Engineer: The target is the excreted virulence factor EspC from Streptomyces, possibly just one domain: MSDIEALLTELSGLRAARPTGPDGVEALLARARSAAGRWADVLYDVRRSAQGQVGPRADAALEVAFRRAEESYVELEIALADCSRGRPGGH

The starting design is a 65-residue minibinder: SPEEIELAALKGELARVRAQAADTTVKLSDAEDEGAPDEVVDALRAELNGLFDQIEGLHTKMHNV

Computed backbone of the complex, before any changes:
């Protein structure tokens, strides 16, 4: 199974997810964060492959796309940490 | 292999810097919500931009392994 097929299957599962309860939402957010990291990796590679082949406006847009993908990962990490927030000893 | 060890270390560092960016993003959001002085907000924005620059640099290193 190709890496691309695995990613597409995971994205389809995320769109279809109907989580129940806080544990289900936490699991969904962890999966979404993982997918966002893989997406940022892809956009970095896309920009690297395009260097020397596109003009300055396209290159700048690809840099912004990469930056926004990394920001998306960071926001998902914030959301996950908030959902996972545990106090020592408790609930 | 030496390459596998280096990539694992870089992935670990990437995760660490992403976590720092998350912490700084929260600090920035809190500062903005509280009406902190412009100097404080600008410093947090500069720190966050530096962290995303570090993230891009780590991708470059991993690409070159």
């Amino acid at each position: 199974m190709s890496d691309i097929e695995a990613l597409l299957t995971e994205l389809s599962g995320l769109r279809a997810a109907r989580p129940t309860g806080p544990d289900g939402v936490e699991a969904l957010l962890a999966r979404a964060r993982s997918a966002a990291g893989r997406w940022a990796d892809v956009l970095y590679d896309v920009r690297r492959s395009a260097q020397g082949q596109v003009g300055p406006r396209a290159d700048a847009a690809l840099e912004v796309a990469f930056r926004r993908a990394e920001e998306s990962y960071v926001e998902l990490e914030i959301a996950l940490a908030d959902c996972s927030r545990g106090r020592p000893g408790g609930h | 292999s030496p390459e596998e060890i280096e990539l694992a270390a870089l992935k670990g560092e990437l995760a660490r810097v992403r976590a720092q960016a998350a912490d700084t993003t929260v600090k920035l959001s809190d500062a903005e919500d509280e009406g902190a002085p412009d100097e404080v907000v600008d410093a947090l924005r500069a720190e966050l931009n530096g962290l995303f620059d570090q993230i891009e640099g780590l991708h470059t290193k991993m690409h070159n392994v």

How does it sit?

Analyst: It lays two helices against a helical, largely acidic surface. On binder helix 1, R18 forms a salt bridge with target E70, while A22, T25 and V26 gather around target I78. On helix 2, F52 rests against target R67, E70, E71 and V74, E56 pairs with target R47, and H59 lies against target D41, Y44 and F66. All structures and outcomes here come from computational prediction, with no assay behind them.

Engineer: With that as the reference, what does H59Y do?

Analyst: H59Y is predicted to be helpful and becomes the reference. Tyrosine keeps histidine's packing and its hydrogen bond to target E70, and adds one to target D41. An aromatic ring with a hydroxyl plausibly suits this aromatic, acidic patch. Elsewhere, binder A21 meets target V74, binder H63 hydrogen-bonds to target R48, and binder D53 replaces N49 as a partner of target R67.

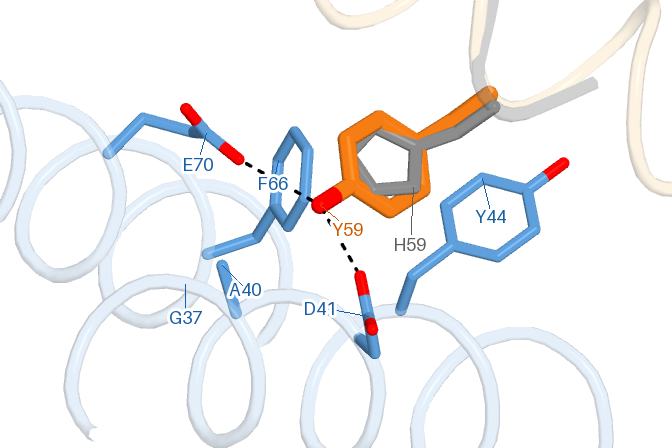
H59Y, with the old side chain gray, the new one orange, and target residues including D41, Y44, F66 and E70 blue. Dashes in these pictures mark polar contacts in a single prediction; the description keeps to bonds found in a majority of the models.

Engineer: What about D53Q, on helix 2?

Analyst: It is predicted to be harmless, without displacing the reference. The salt bridge to target R67 disappears, but binder N49 regains its hydrogen bond to that arginine, which may compensate.

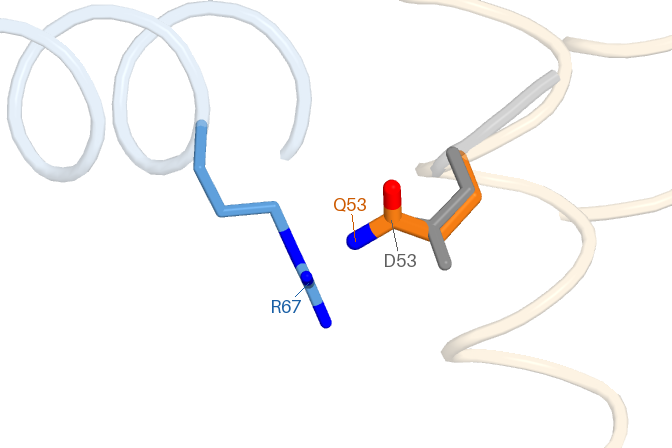
D53Q beside target R67.

Engineer: And V41I, earlier in that helix?

Analyst: V41I performs about level in silico, so valine stays. Neither side chain makes lasting contact with the target, which probably explains why the extra bulk matters little.

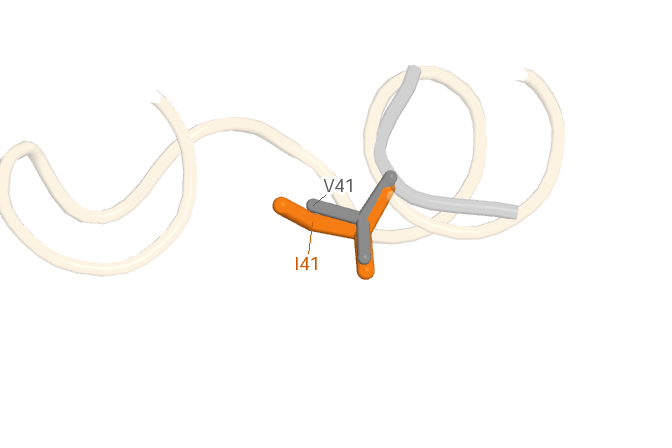
V41I, with no target residue close enough to draw.

Engineer: How does R18W fare on helix 1?

Analyst: It is predicted to be severely damaging and is dropped. Arginine pairs with target E70 and leans against Y73, whereas with tryptophan the binder cannot be placed reliably. Lost charge pairing or added bulk could be responsible, but the new contacts are unknown.

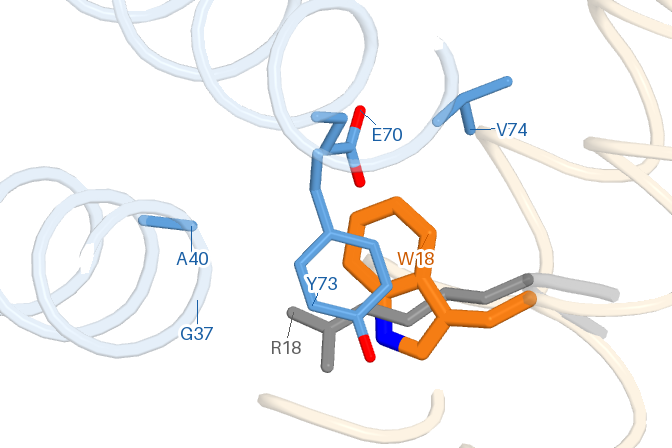
R18W with target E70, Y73 and V74.

Engineer: What happens with F52P?

Analyst: This substitution underperforms badly in silico and is discarded. Phenylalanine spans target R67, E70, E71 and V74, while proline only grazes R67. Binder A22 also shifts from target I78 to E77, and binder E56 picks up target R67. Losing the ring's broad surface is a likely cause, and proline may also distort helix 2.

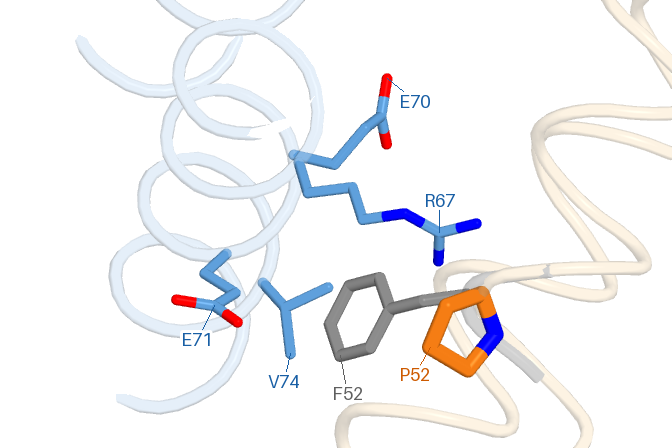
F52P facing target R67, E70, E71 and V74.

Engineer: And Y59M?

Analyst: Y59M is predicted to be very harmful, so tyrosine remains. Methionine still touches target Y44 and F66 but gives up the hydrogen bonds to D41 and E70, and binder A21 loses target V74. Hydrophobic contact alone seems insufficient here.

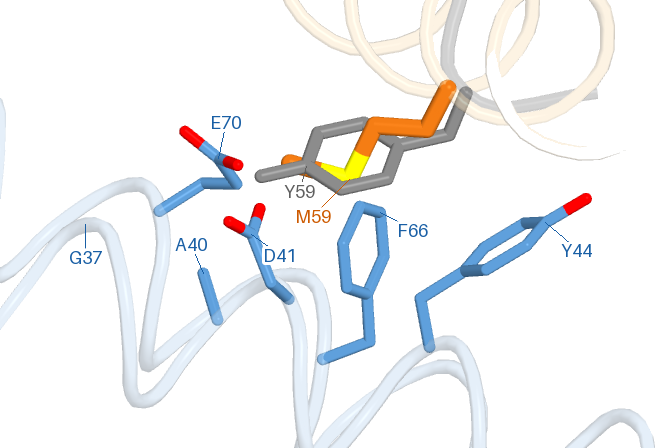
Y59M among target D41, Y44, F66 and E70.

Engineer: What does A22M do on helix 1?

Analyst: In silico it underperforms by a wide margin, and alanine stays. Methionine retains alanine's contact with target I78 and adds E77, yet neighbouring binder A21 comes away from target V74. A small side chain may be what lets the helices sit close together.

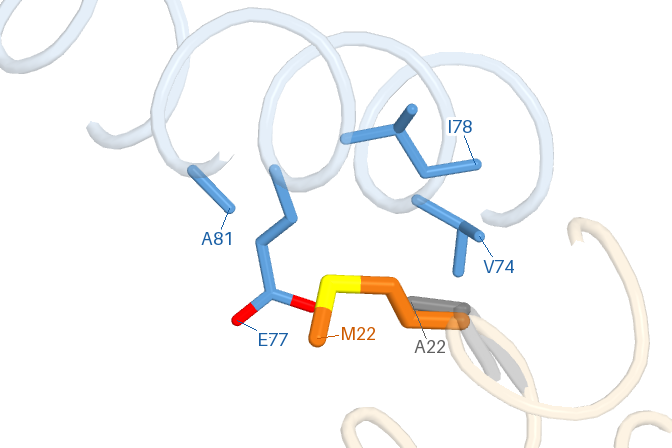
A22M near target V74, E77 and I78.

Engineer: How about T60R, on helix 2?

Analyst: T60R is predicted to be tolerated, but is not carried forward. Threonine's hydrogen bond to target Y44 gives way to one involving the backbone, and the new charge finds no steady acidic partner.

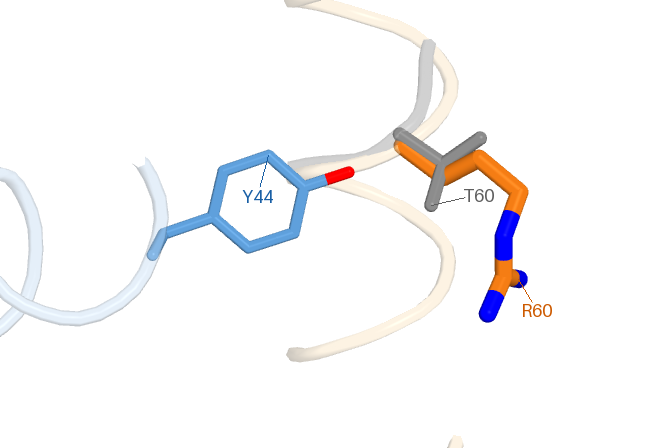
T60R beside target Y44.

Engineer: What comes of F52Y?

Analyst: F52Y outperforms the reference in silico and joins H59Y. The ring covers the same target residues, R67, E70, E71 and V74, while R67 trades its salt bridge with binder D53 for a hydrogen bond with binder N49. A hydroxyl may suit these charged surroundings, but the contacts do not clearly explain the gain.

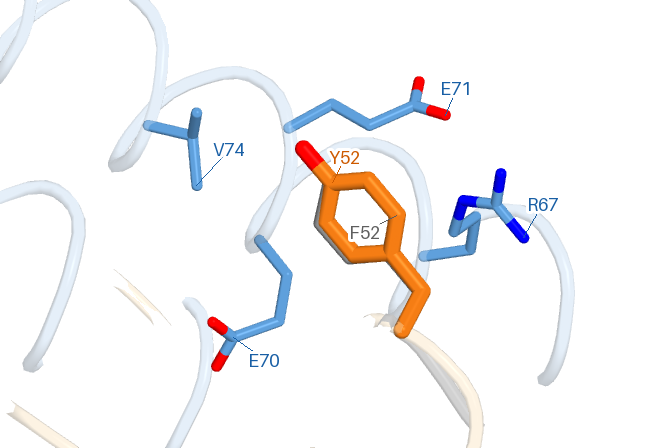
F52Y against target R67, E70, E71 and V74.

Engineer: And H63W, near the end of helix 2?

Analyst: The prediction is neutral, so histidine stays. Both rings lie against target Y44 and R48. Tryptophan adds target D45 but loses the hydrogen bond to R48, while binder T60 gains a backbone hydrogen bond with target Y44. These changes may cancel out.

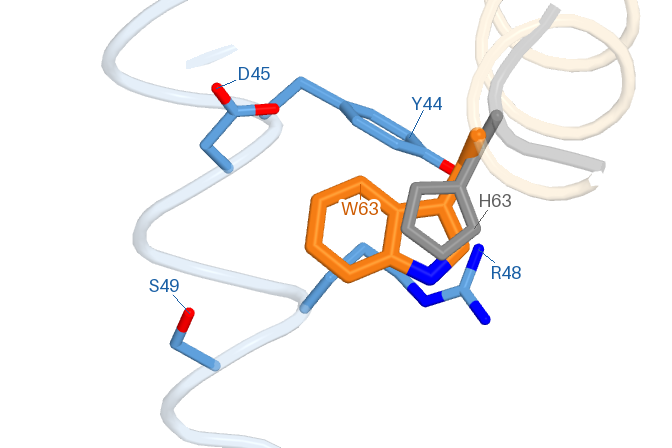
H63W with target Y44, D45 and R48.

Engineer: What about Y52W?

Analyst: This step is predicted to be harmful, and the reference keeps tyrosine. Tryptophan touches the same target residues, while target R67 switches from binder N49 back to D53. The larger ring may fit less comfortably, though the contacts leave the cause open.

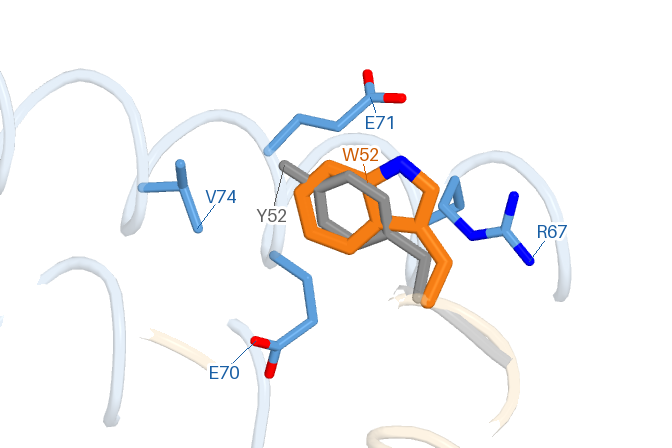
Y52W facing target R67, E70, E71 and V74.

Engineer: How does S29R do on helix 1?

Analyst: S29R is predicted to be advantageous and enters the reference alongside both tyrosines. Serine has no persistent target contact, whereas arginine forms a salt bridge with target E75. Its length and charge apparently extend the interface without disturbing other contacts.

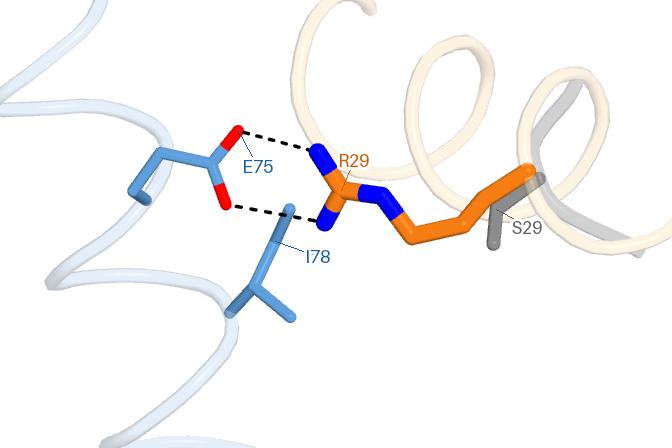
S29R near target E75 and I78.

Engineer: And A19L, on the same helix?

Analyst: It is predicted to be harmless, leaving the reference unchanged. Alanine only brushes target E77, and leucine settles against it. A hydrophobic side chain probably earns little from meeting a charged one.

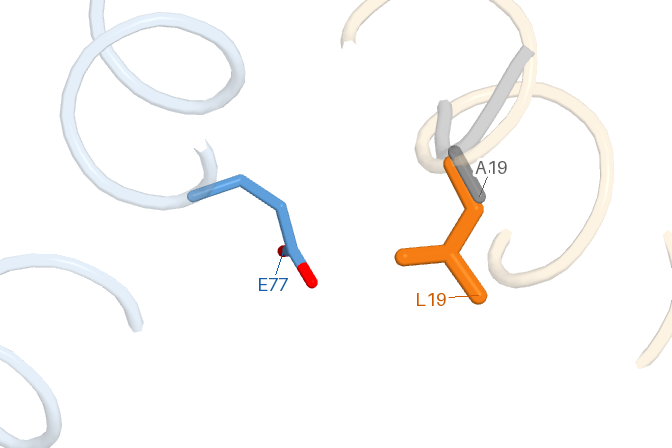
A19L beside target E77.

Engineer: What does N49D change on helix 2?

Analyst: N49D roughly matches the reference in silico and is not adopted. The hydrogen bond to target R67 becomes a salt bridge. The cost of pulling water away from the charges may offset their attraction.

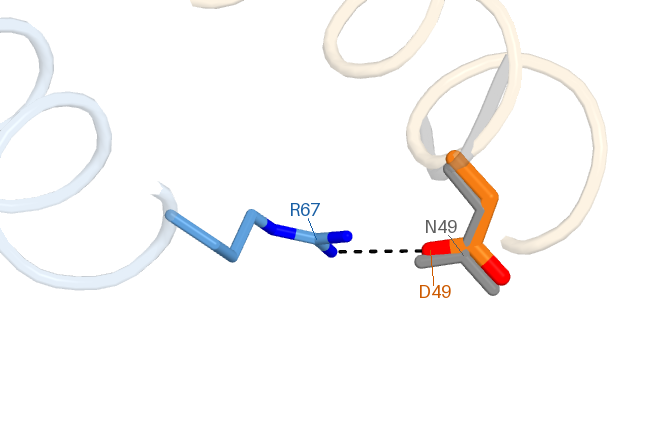
N49D beside target R67.

Engineer: How about H63R?

Analyst: This substitution is predicted to be tolerated, and histidine again stays. Arginine keeps contact with target Y44 and R48 and forms salt bridges with D41 and D45, while binder Y59 adds packing against target E70. However, the hydrogen bond to target R48 is lost and like charges now sit close together, perhaps cancelling the benefit.

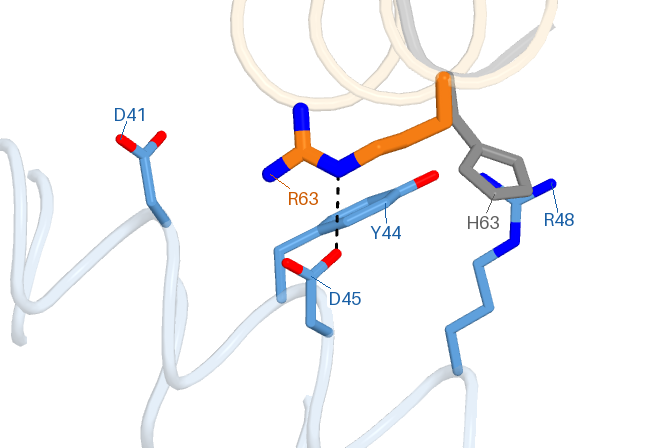
H63R among target D41, Y44, D45 and R48.

Engineer: And Y59R?

Analyst: Y59R underperforms in silico and is set aside. Arginine still lies against target D41, Y44 and F66, and replaces tyrosine's hydrogen bonds to D41 and E70 with salt bridges. Taken with histidine and methionine, this suggests the site prefers tyrosine's combination of ring, reach and hydrogen bonding.

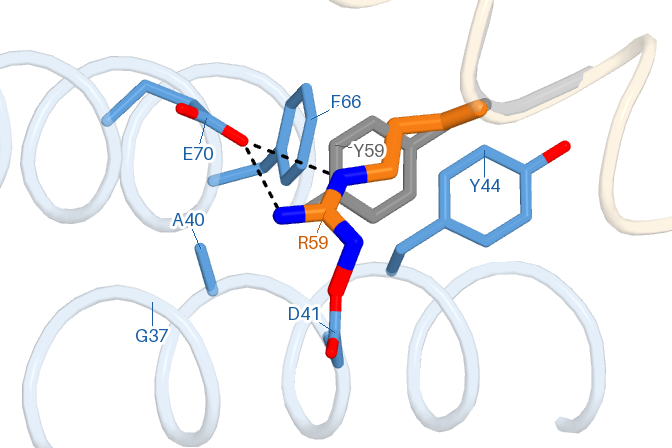
Y59R among target D41, Y44, F66 and E70.

Engineer: Which design comes out best overall?

Analyst: The one carrying S29R, F52Y and H59Y, which far outperforms the start in silico and has a confidently predicted interface: SPEEIELAALKGELARVRAQAADTTVKLRDAEDEGAPDEVVDALRAELNGLYDQIEGLYTKMHNV

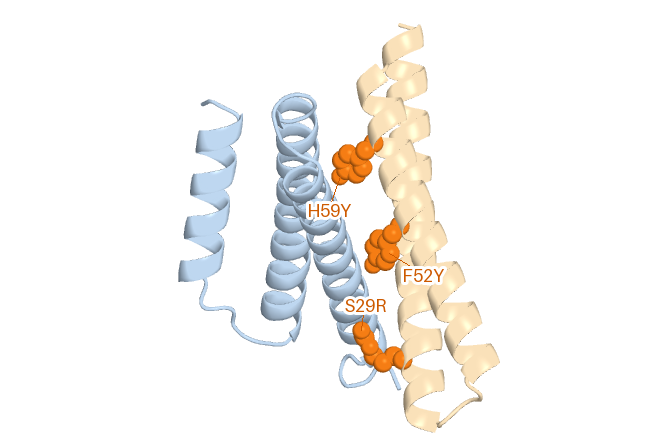
The final complex, with the target pale blue, the binder pale orange, and the side chains changed by S29R, F52Y and H59Y as orange spheres.

Engineer: So what does this target want from a binder?

Analyst: On binder helix 2, the predictions favor tyrosine at 59, nestled against target Y44 and F66 while hydrogen-bonding to D41 and E70, and tyrosine at 52, covering target R67, E70, E71 and V74. On helix 1, they favor arginines at 18 and 29, reaching target E70 and E75 respectively, and a small residue at 22 against target I78.

Binder positions 19, 41, 49, 53, 60 and 63 accept the substitutions tried without clear gain, so an extra contact or salt bridge is no guarantee of improvement. The predictions argue against tryptophan at 18, methionine's bulk at 22, proline or tryptophan at 52, and exchanging the tyrosine at 59 for a flexible methionine or arginine.